# A minibinder against a Desulfovibrio TonB family protein

Target sequence: GVPGGVVGGVVGGSTDVPATARNMALSKIVNAVERYKNYPKQARRIGAEGLAMLLVSVDAQGRVTVSSLQKSSGQASLDSATRELGEKLAGLDTGVRGAAFSVCVPVEYKLK

Starting binder sequence: MDLMIRIILLFLKILRKRNVSFEELDEALEKIKEYLKKHFPDEEADDIYNYFYYKAQTVKEERRKAQ

Folding the sequences together gives this model.
Amino acid sequence: GVPGGVVGGVVGGSTDVPATARNMALSKIVNAVERYKNYPKQARRIGAEGLAMLLVSVDAQGRVTVSSLQKSSGQASLDSATRELGEKLAGLDTGVRGAAFSVCVPVEYKLK
Amino acid sequence: MDLMIRIILLFLKILRKRNVSFEELDEALEKIKEYLKKHFPDEEADDIYNYFYYKAQTVKEERRKAQ
């Protein structure tokens, strides 16, 4: 269920997308990120960890178009893996239609 | 280190606590929501809060299945 209060903003440049629709798209994108994320073996071997921020763009038909690295993880191999993840997101159907928008998604690489 | 990254890492650390209760997760979500709204533009704060909410619900779901 949706917690009380505001669920995703209907604010800024893409105000035509309802807050609940934006939140639904975000949850699908986060799920896909976890599915497609690949911790590079060399990064794992040397214990490299980090958090990158991926900017994910969605078109008016609800499909992911482009993703770009908004913030570096601090590790080149993890940044490369995050860019590859973004390429795999292209074409993902978020189920949200109306207007184009972008969301910023954290991508964490953490060893257990 | 960037403030947003610090907030995200802090919340993810809370999610990894082995005995974190559902009440502790809900409390952390409310505190972080307030902090995000105070320091960041509404759309950015909402997106990151919804990311945290989704992650917390995933943890709760996994614990319910394990019972």

The target was a TonB family protein from an unclassified Desulfovibrio, and the 67-residue binder covered a site built mainly from strands and a helix. Binder helix 1 lay over the target's strand residues Leu51, Met53, Lys71, Pro106 and Glu108. Binder helix 3 also reached Pro106 and followed the target's helical face from Arg22 to Glu34.

All structures and outcomes here were computed, not measured. Each step made one swap in the parent sequence, meaning the best binder up to that point.

## Helices 1 and 3 beside the target's strands

The first step, M4L, replaced a helix 1 methionine that had no consistent contact with the target. Carrying M4L, the binder was predicted to attach much less firmly. It could not be placed reliably, and the parent's contacts offered no explanation.

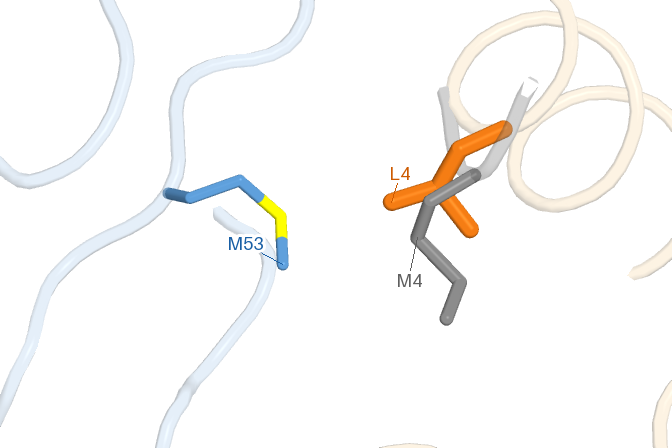
M4L beside target Met53, with the old side chain gray, the new one orange and the target's residues blue. In every panel, a dashed line is a polar contact in that particular model; only those that persist from model to model count as bonds in the text.

D47Y replaced the helix 3 aspartate that formed a salt bridge with target Arg22. In this mutant, predicted binding was diminished. The binder shifted, with Tyr47 against target Leu55, Ser102 and Val103 and its backbone hydrogen-bonded to that of Cys104. Other contacts appeared too, but apparently did not repay the lost bridge and the packing surrendered at target Arg22, Glu108 and Lys110.

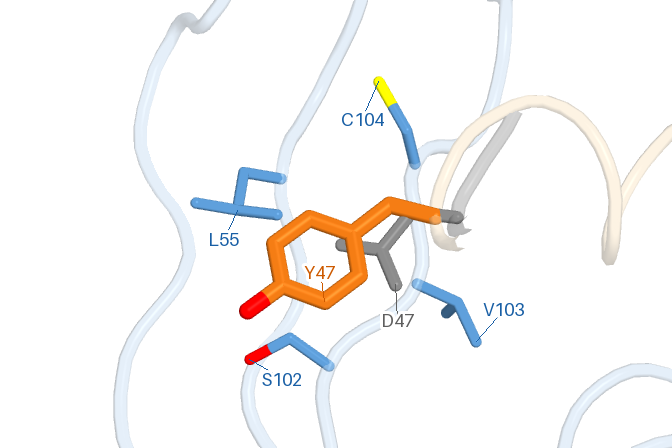
D47Y with target Leu55, Ser102, Val103 and Cys104, the old binder superimposed on the new pose.

L9R put a charge on helix 1 where leucine had rested against target Leu51. It yielded a binder expected to grip less firmly than the parent sequence. The pose moved and Arg9 only grazed target Gly50 and Leu51, suggesting that a useful hydrophobic contact had gone.

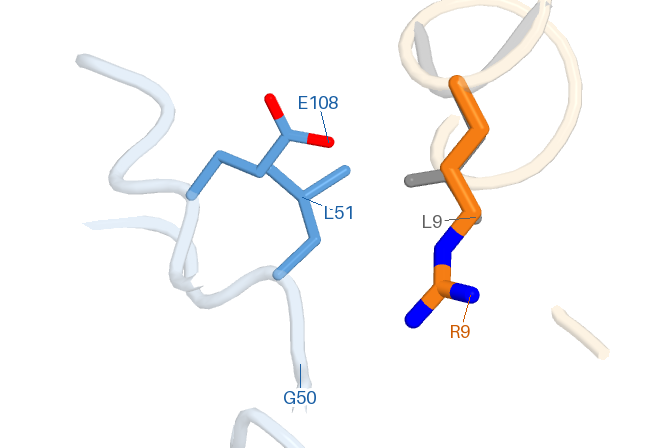
L9R with target Gly50, Leu51 and Glu108.

## The polar margins

D2N neutralized the aspartate just ahead of helix 1, which had paired with target Lys71. Relative to the parent sequence, it made the modelled interaction weaker. The binder shifted and Asn2 hardly reached the lysine, so the missing salt bridge was a likely cause.

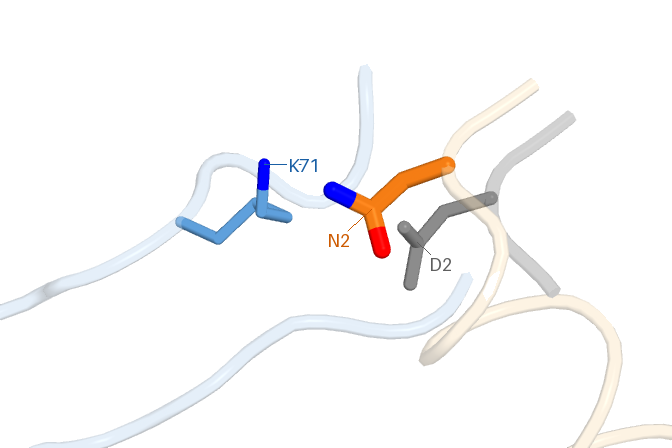
D2N with target Lys71.

D46N made the same chemical change on helix 3, at an aspartate with no regular partner on the target. Carrying it, the binder was predicted to attach about as firmly as before. Asn46 brushed target Asn23 in a shifted pose, and the charge seemed to matter little. The swap was not kept.

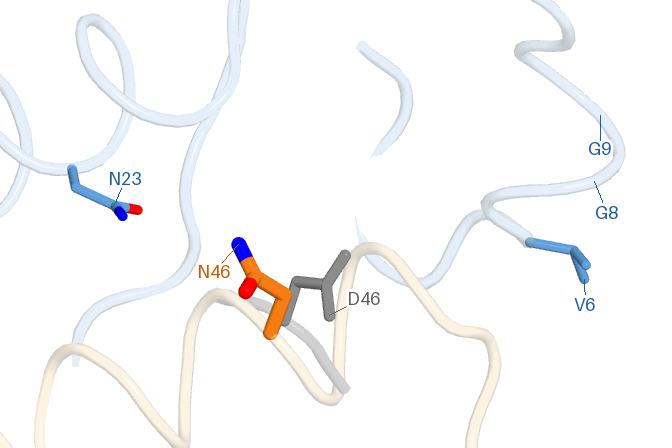
D46N with target Val6, Gly8, Gly9 and Asn23.

## The contact faces of helices 1 and 3

L12E replaced the helix 1 leucine lying against target Glu108. The mutant's computed binding was greatly diminished, and no dependable pose emerged. Leucine can cover the aliphatic part of a glutamate, whereas a second carboxylate probably repelled it.

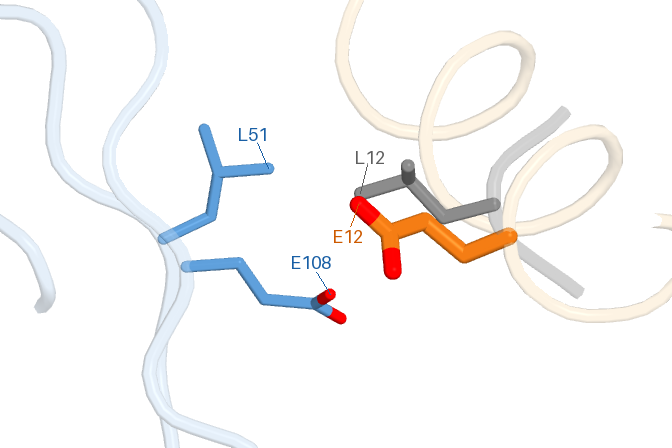
L12E superimposed on the parent's pose, with target Leu51 and Glu108.

I48Y introduced an aromatic ring on helix 3 where isoleucine had met target Pro106. This yielded a binder predicted to grip far less firmly than the parent sequence. There was no convincing docked arrangement, plausibly because tyrosine was too bulky for the space against the strands.

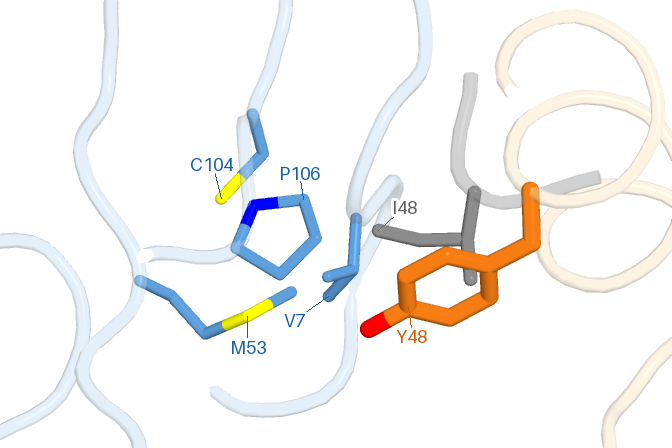
I48Y with target Val7, Met53, Cys104 and Pro106.

Farther along helix 3, K55Y replaced the lysine that bridged to target Glu34. Relative to the parent sequence, the predicted interaction became much weaker, and the binder's position was uncertain. Tyrosine cannot supply that charge pair, which may have secured this end of the helix.

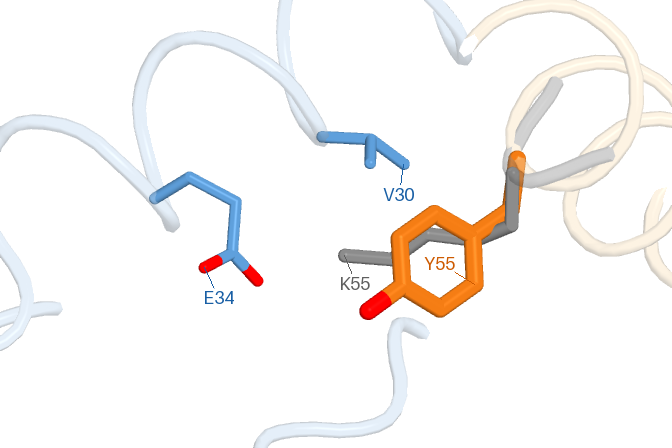
K55Y superimposed on the parent's pose, with target Val30 and Glu34.

## Opposite target Lys71 and Leu51

D2E lengthened the binder's acidic partner for target Lys71 by one methylene. Carrying D2E, the binder was expected to attach much less firmly, and it found no well-defined pose. Negative charge alone was evidently not enough.

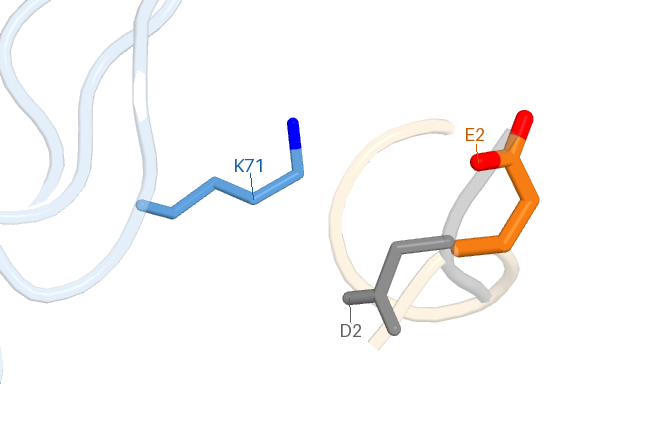
D2E with target Lys71.

D2M exchanged the same salt-bridging aspartate for a flexible, nonpolar side chain. Predicted binding was again sharply diminished, with no trustworthy placement. Since asparagine had cost less than either longer residue, both size and charge seemed to count. Aspartate and asparagine also cap helix starts well, another possible contribution.

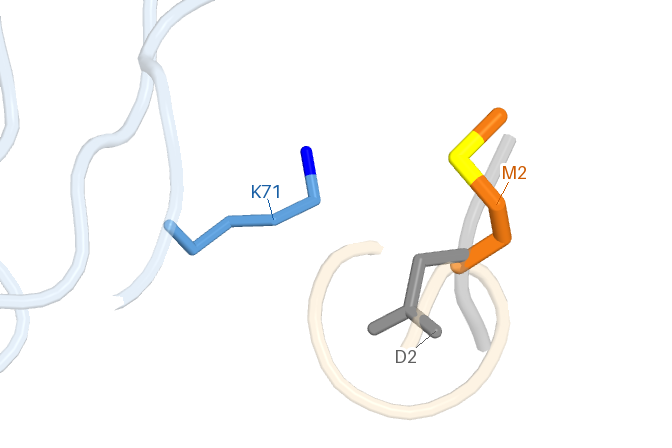
D2M with target Lys71.

L9A trimmed the binder's leucine on target Leu51 to a methyl group. The resulting binder was modelled as gripping less firmly than the parent sequence. Ala9 scarcely reached Leu51, so alanine and arginine both pointed to a need for nonpolar bulk here.

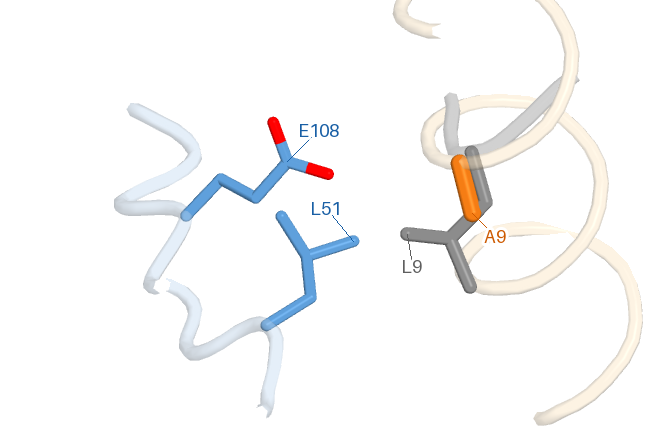
L9A with target Leu51 and Glu108.

## Around target Met53 and Pro106

I8W enlarged the helix 1 isoleucine nestled among target Leu51, Met53 and Pro106. Relative to the parent sequence, it made the computed interaction far weaker. No reliable complex resulted, presumably because the indole could not fit where isoleucine had.

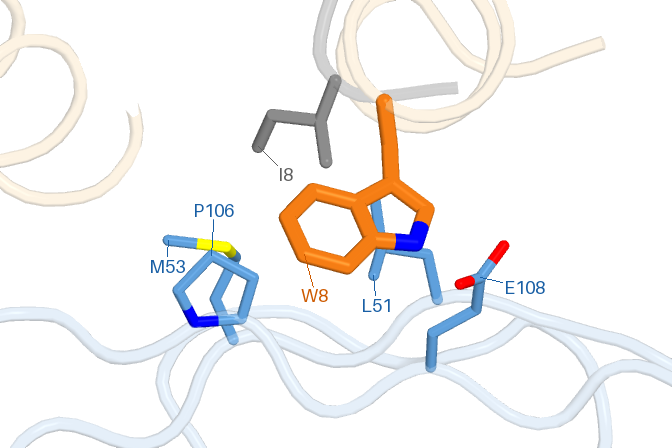
I8W with target Leu51, Met53, Pro106 and Glu108.

I48V removed one carbon from the helix 3 isoleucine that touched target Pro106. Carrying I48V, the binder was predicted to attach much more firmly, and this became the parent sequence. Val48 itself only skimmed target Met53. Elsewhere, however, binder Met4 now lay against Met53, while binder Asp47 contacted target Cys104 and hydrogen-bonded to its backbone. The smaller side chain probably let both helices settle against the strands, which would also fit the result with tyrosine.

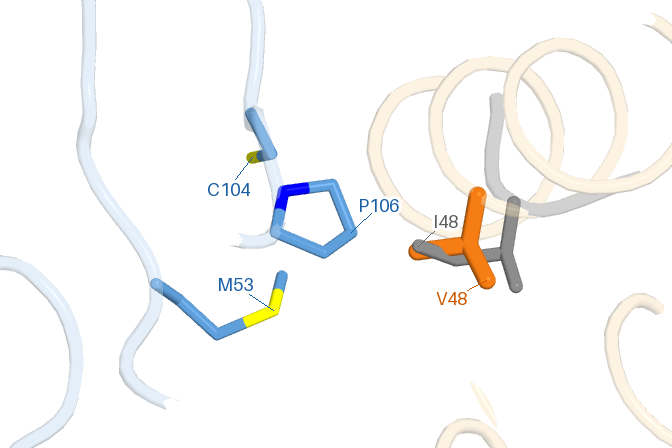
I48V with target Met53, Cys104 and Pro106.

## The end of helix 1 and helix 2

With Val48 in place, R16K replaced the helix 1 arginine that paired with target Glu108 and leaned on Lys110. The mutant's predicted binding was diminished. Lys16 kept the salt bridge but lost the Lys110 contact, suggesting that arginine's reach and broad guanidinium group offered something beyond charge.

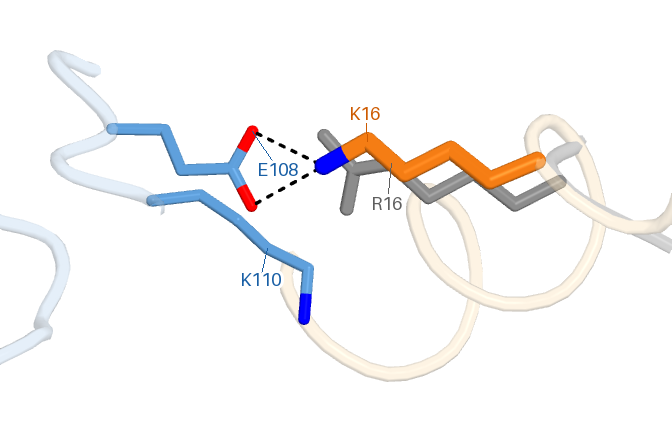
R16K with target Glu108 and Lys110.

F22N replaced a helix 2 phenylalanine that made no lasting contact with the target. It yielded a binder expected to grip about as firmly as the parent sequence. Asn22 also stayed clear of the interface, which probably explained the indifference, and phenylalanine was retained.

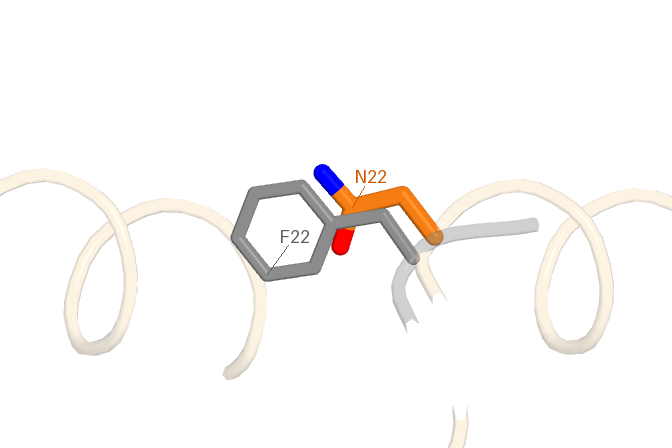
F22N, with no target residue near enough to be drawn.

## Along the target's helix

Y54L replaced the helix 3 tyrosine that lay on target Ser27 and Val30 and, in this parent, hydrogen-bonded to Asn31. Relative to the parent sequence, it made the predicted interaction stronger, and it was kept. Leu54 gave up the hydrogen bond but still covered Ser27 and Val30. Binder Asn50 gained a hydrogen bond to target Asn23, and binder Met4 reached target Lys71. A compact aliphatic side chain may have seated the binder better against this helix.

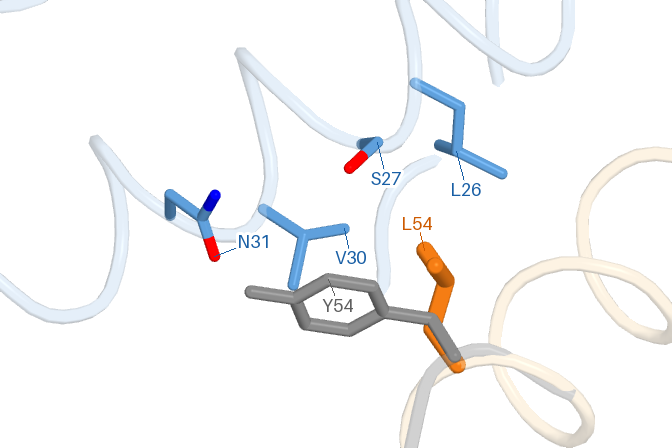
Y54L with target Leu26, Ser27, Val30 and Asn31.

## The whole interface

The best design was I48V/Y54L, which had a confidently modelled interface and was predicted to bind far better than the starting binder.

Final binder sequence: MDLMIRIILLFLKILRKRNVSFEELDEALEKIKEYLKKHFPDEEADDVYNYFYLKAQTVKEERRKAQ

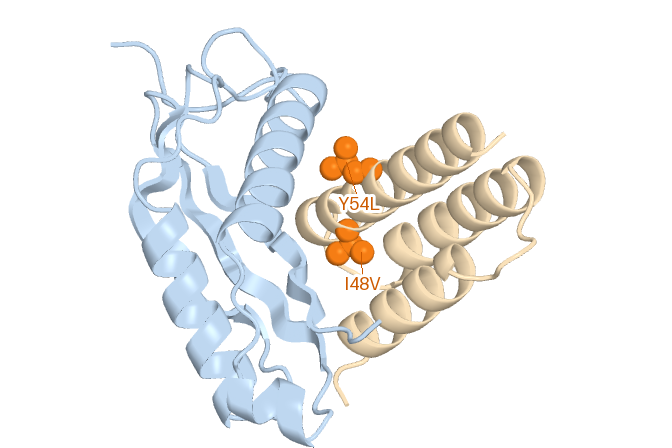
The final complex, with the target pale blue, the binder pale orange and the I48V/Y54L side chains as orange spheres.

The predictions favored modestly sized aliphatic side chains over the target's Leu51, Met53 and Pro106 patch: binder Ile5, Ile8 and Leu9, with flexible Met4 alongside and a small valine at position 48. Against the target's helix, they favored leucine over tyrosine at binder position 54. Nearby, binder Tyr51 spanned target Val30 and Pro106, and binder Asn50 met target Asn23, although these, like Ile5, were never varied.

Around that core, the favored design paired binder Asp2 with target Lys71, Arg16 with target Glu108, Asp47 with target Arg22 and Lys55 with target Glu34, while binder Leu12 gave Glu108 a nonpolar neighbour. Binder Glu43 and Glu44, both untested, added bridges to target Arg22 and Lys71, respectively.

The predictions argued against large aromatics at binder positions 8 and 48, tyrosine in place of the salt bridges at 47 and 55, an acid at 12, and a tiny or charged residue at 9. Even the conservative M4L, D2E and R16K lowered predicted binding, so this target appeared to want a particular side-chain shape as well as matching chemistry.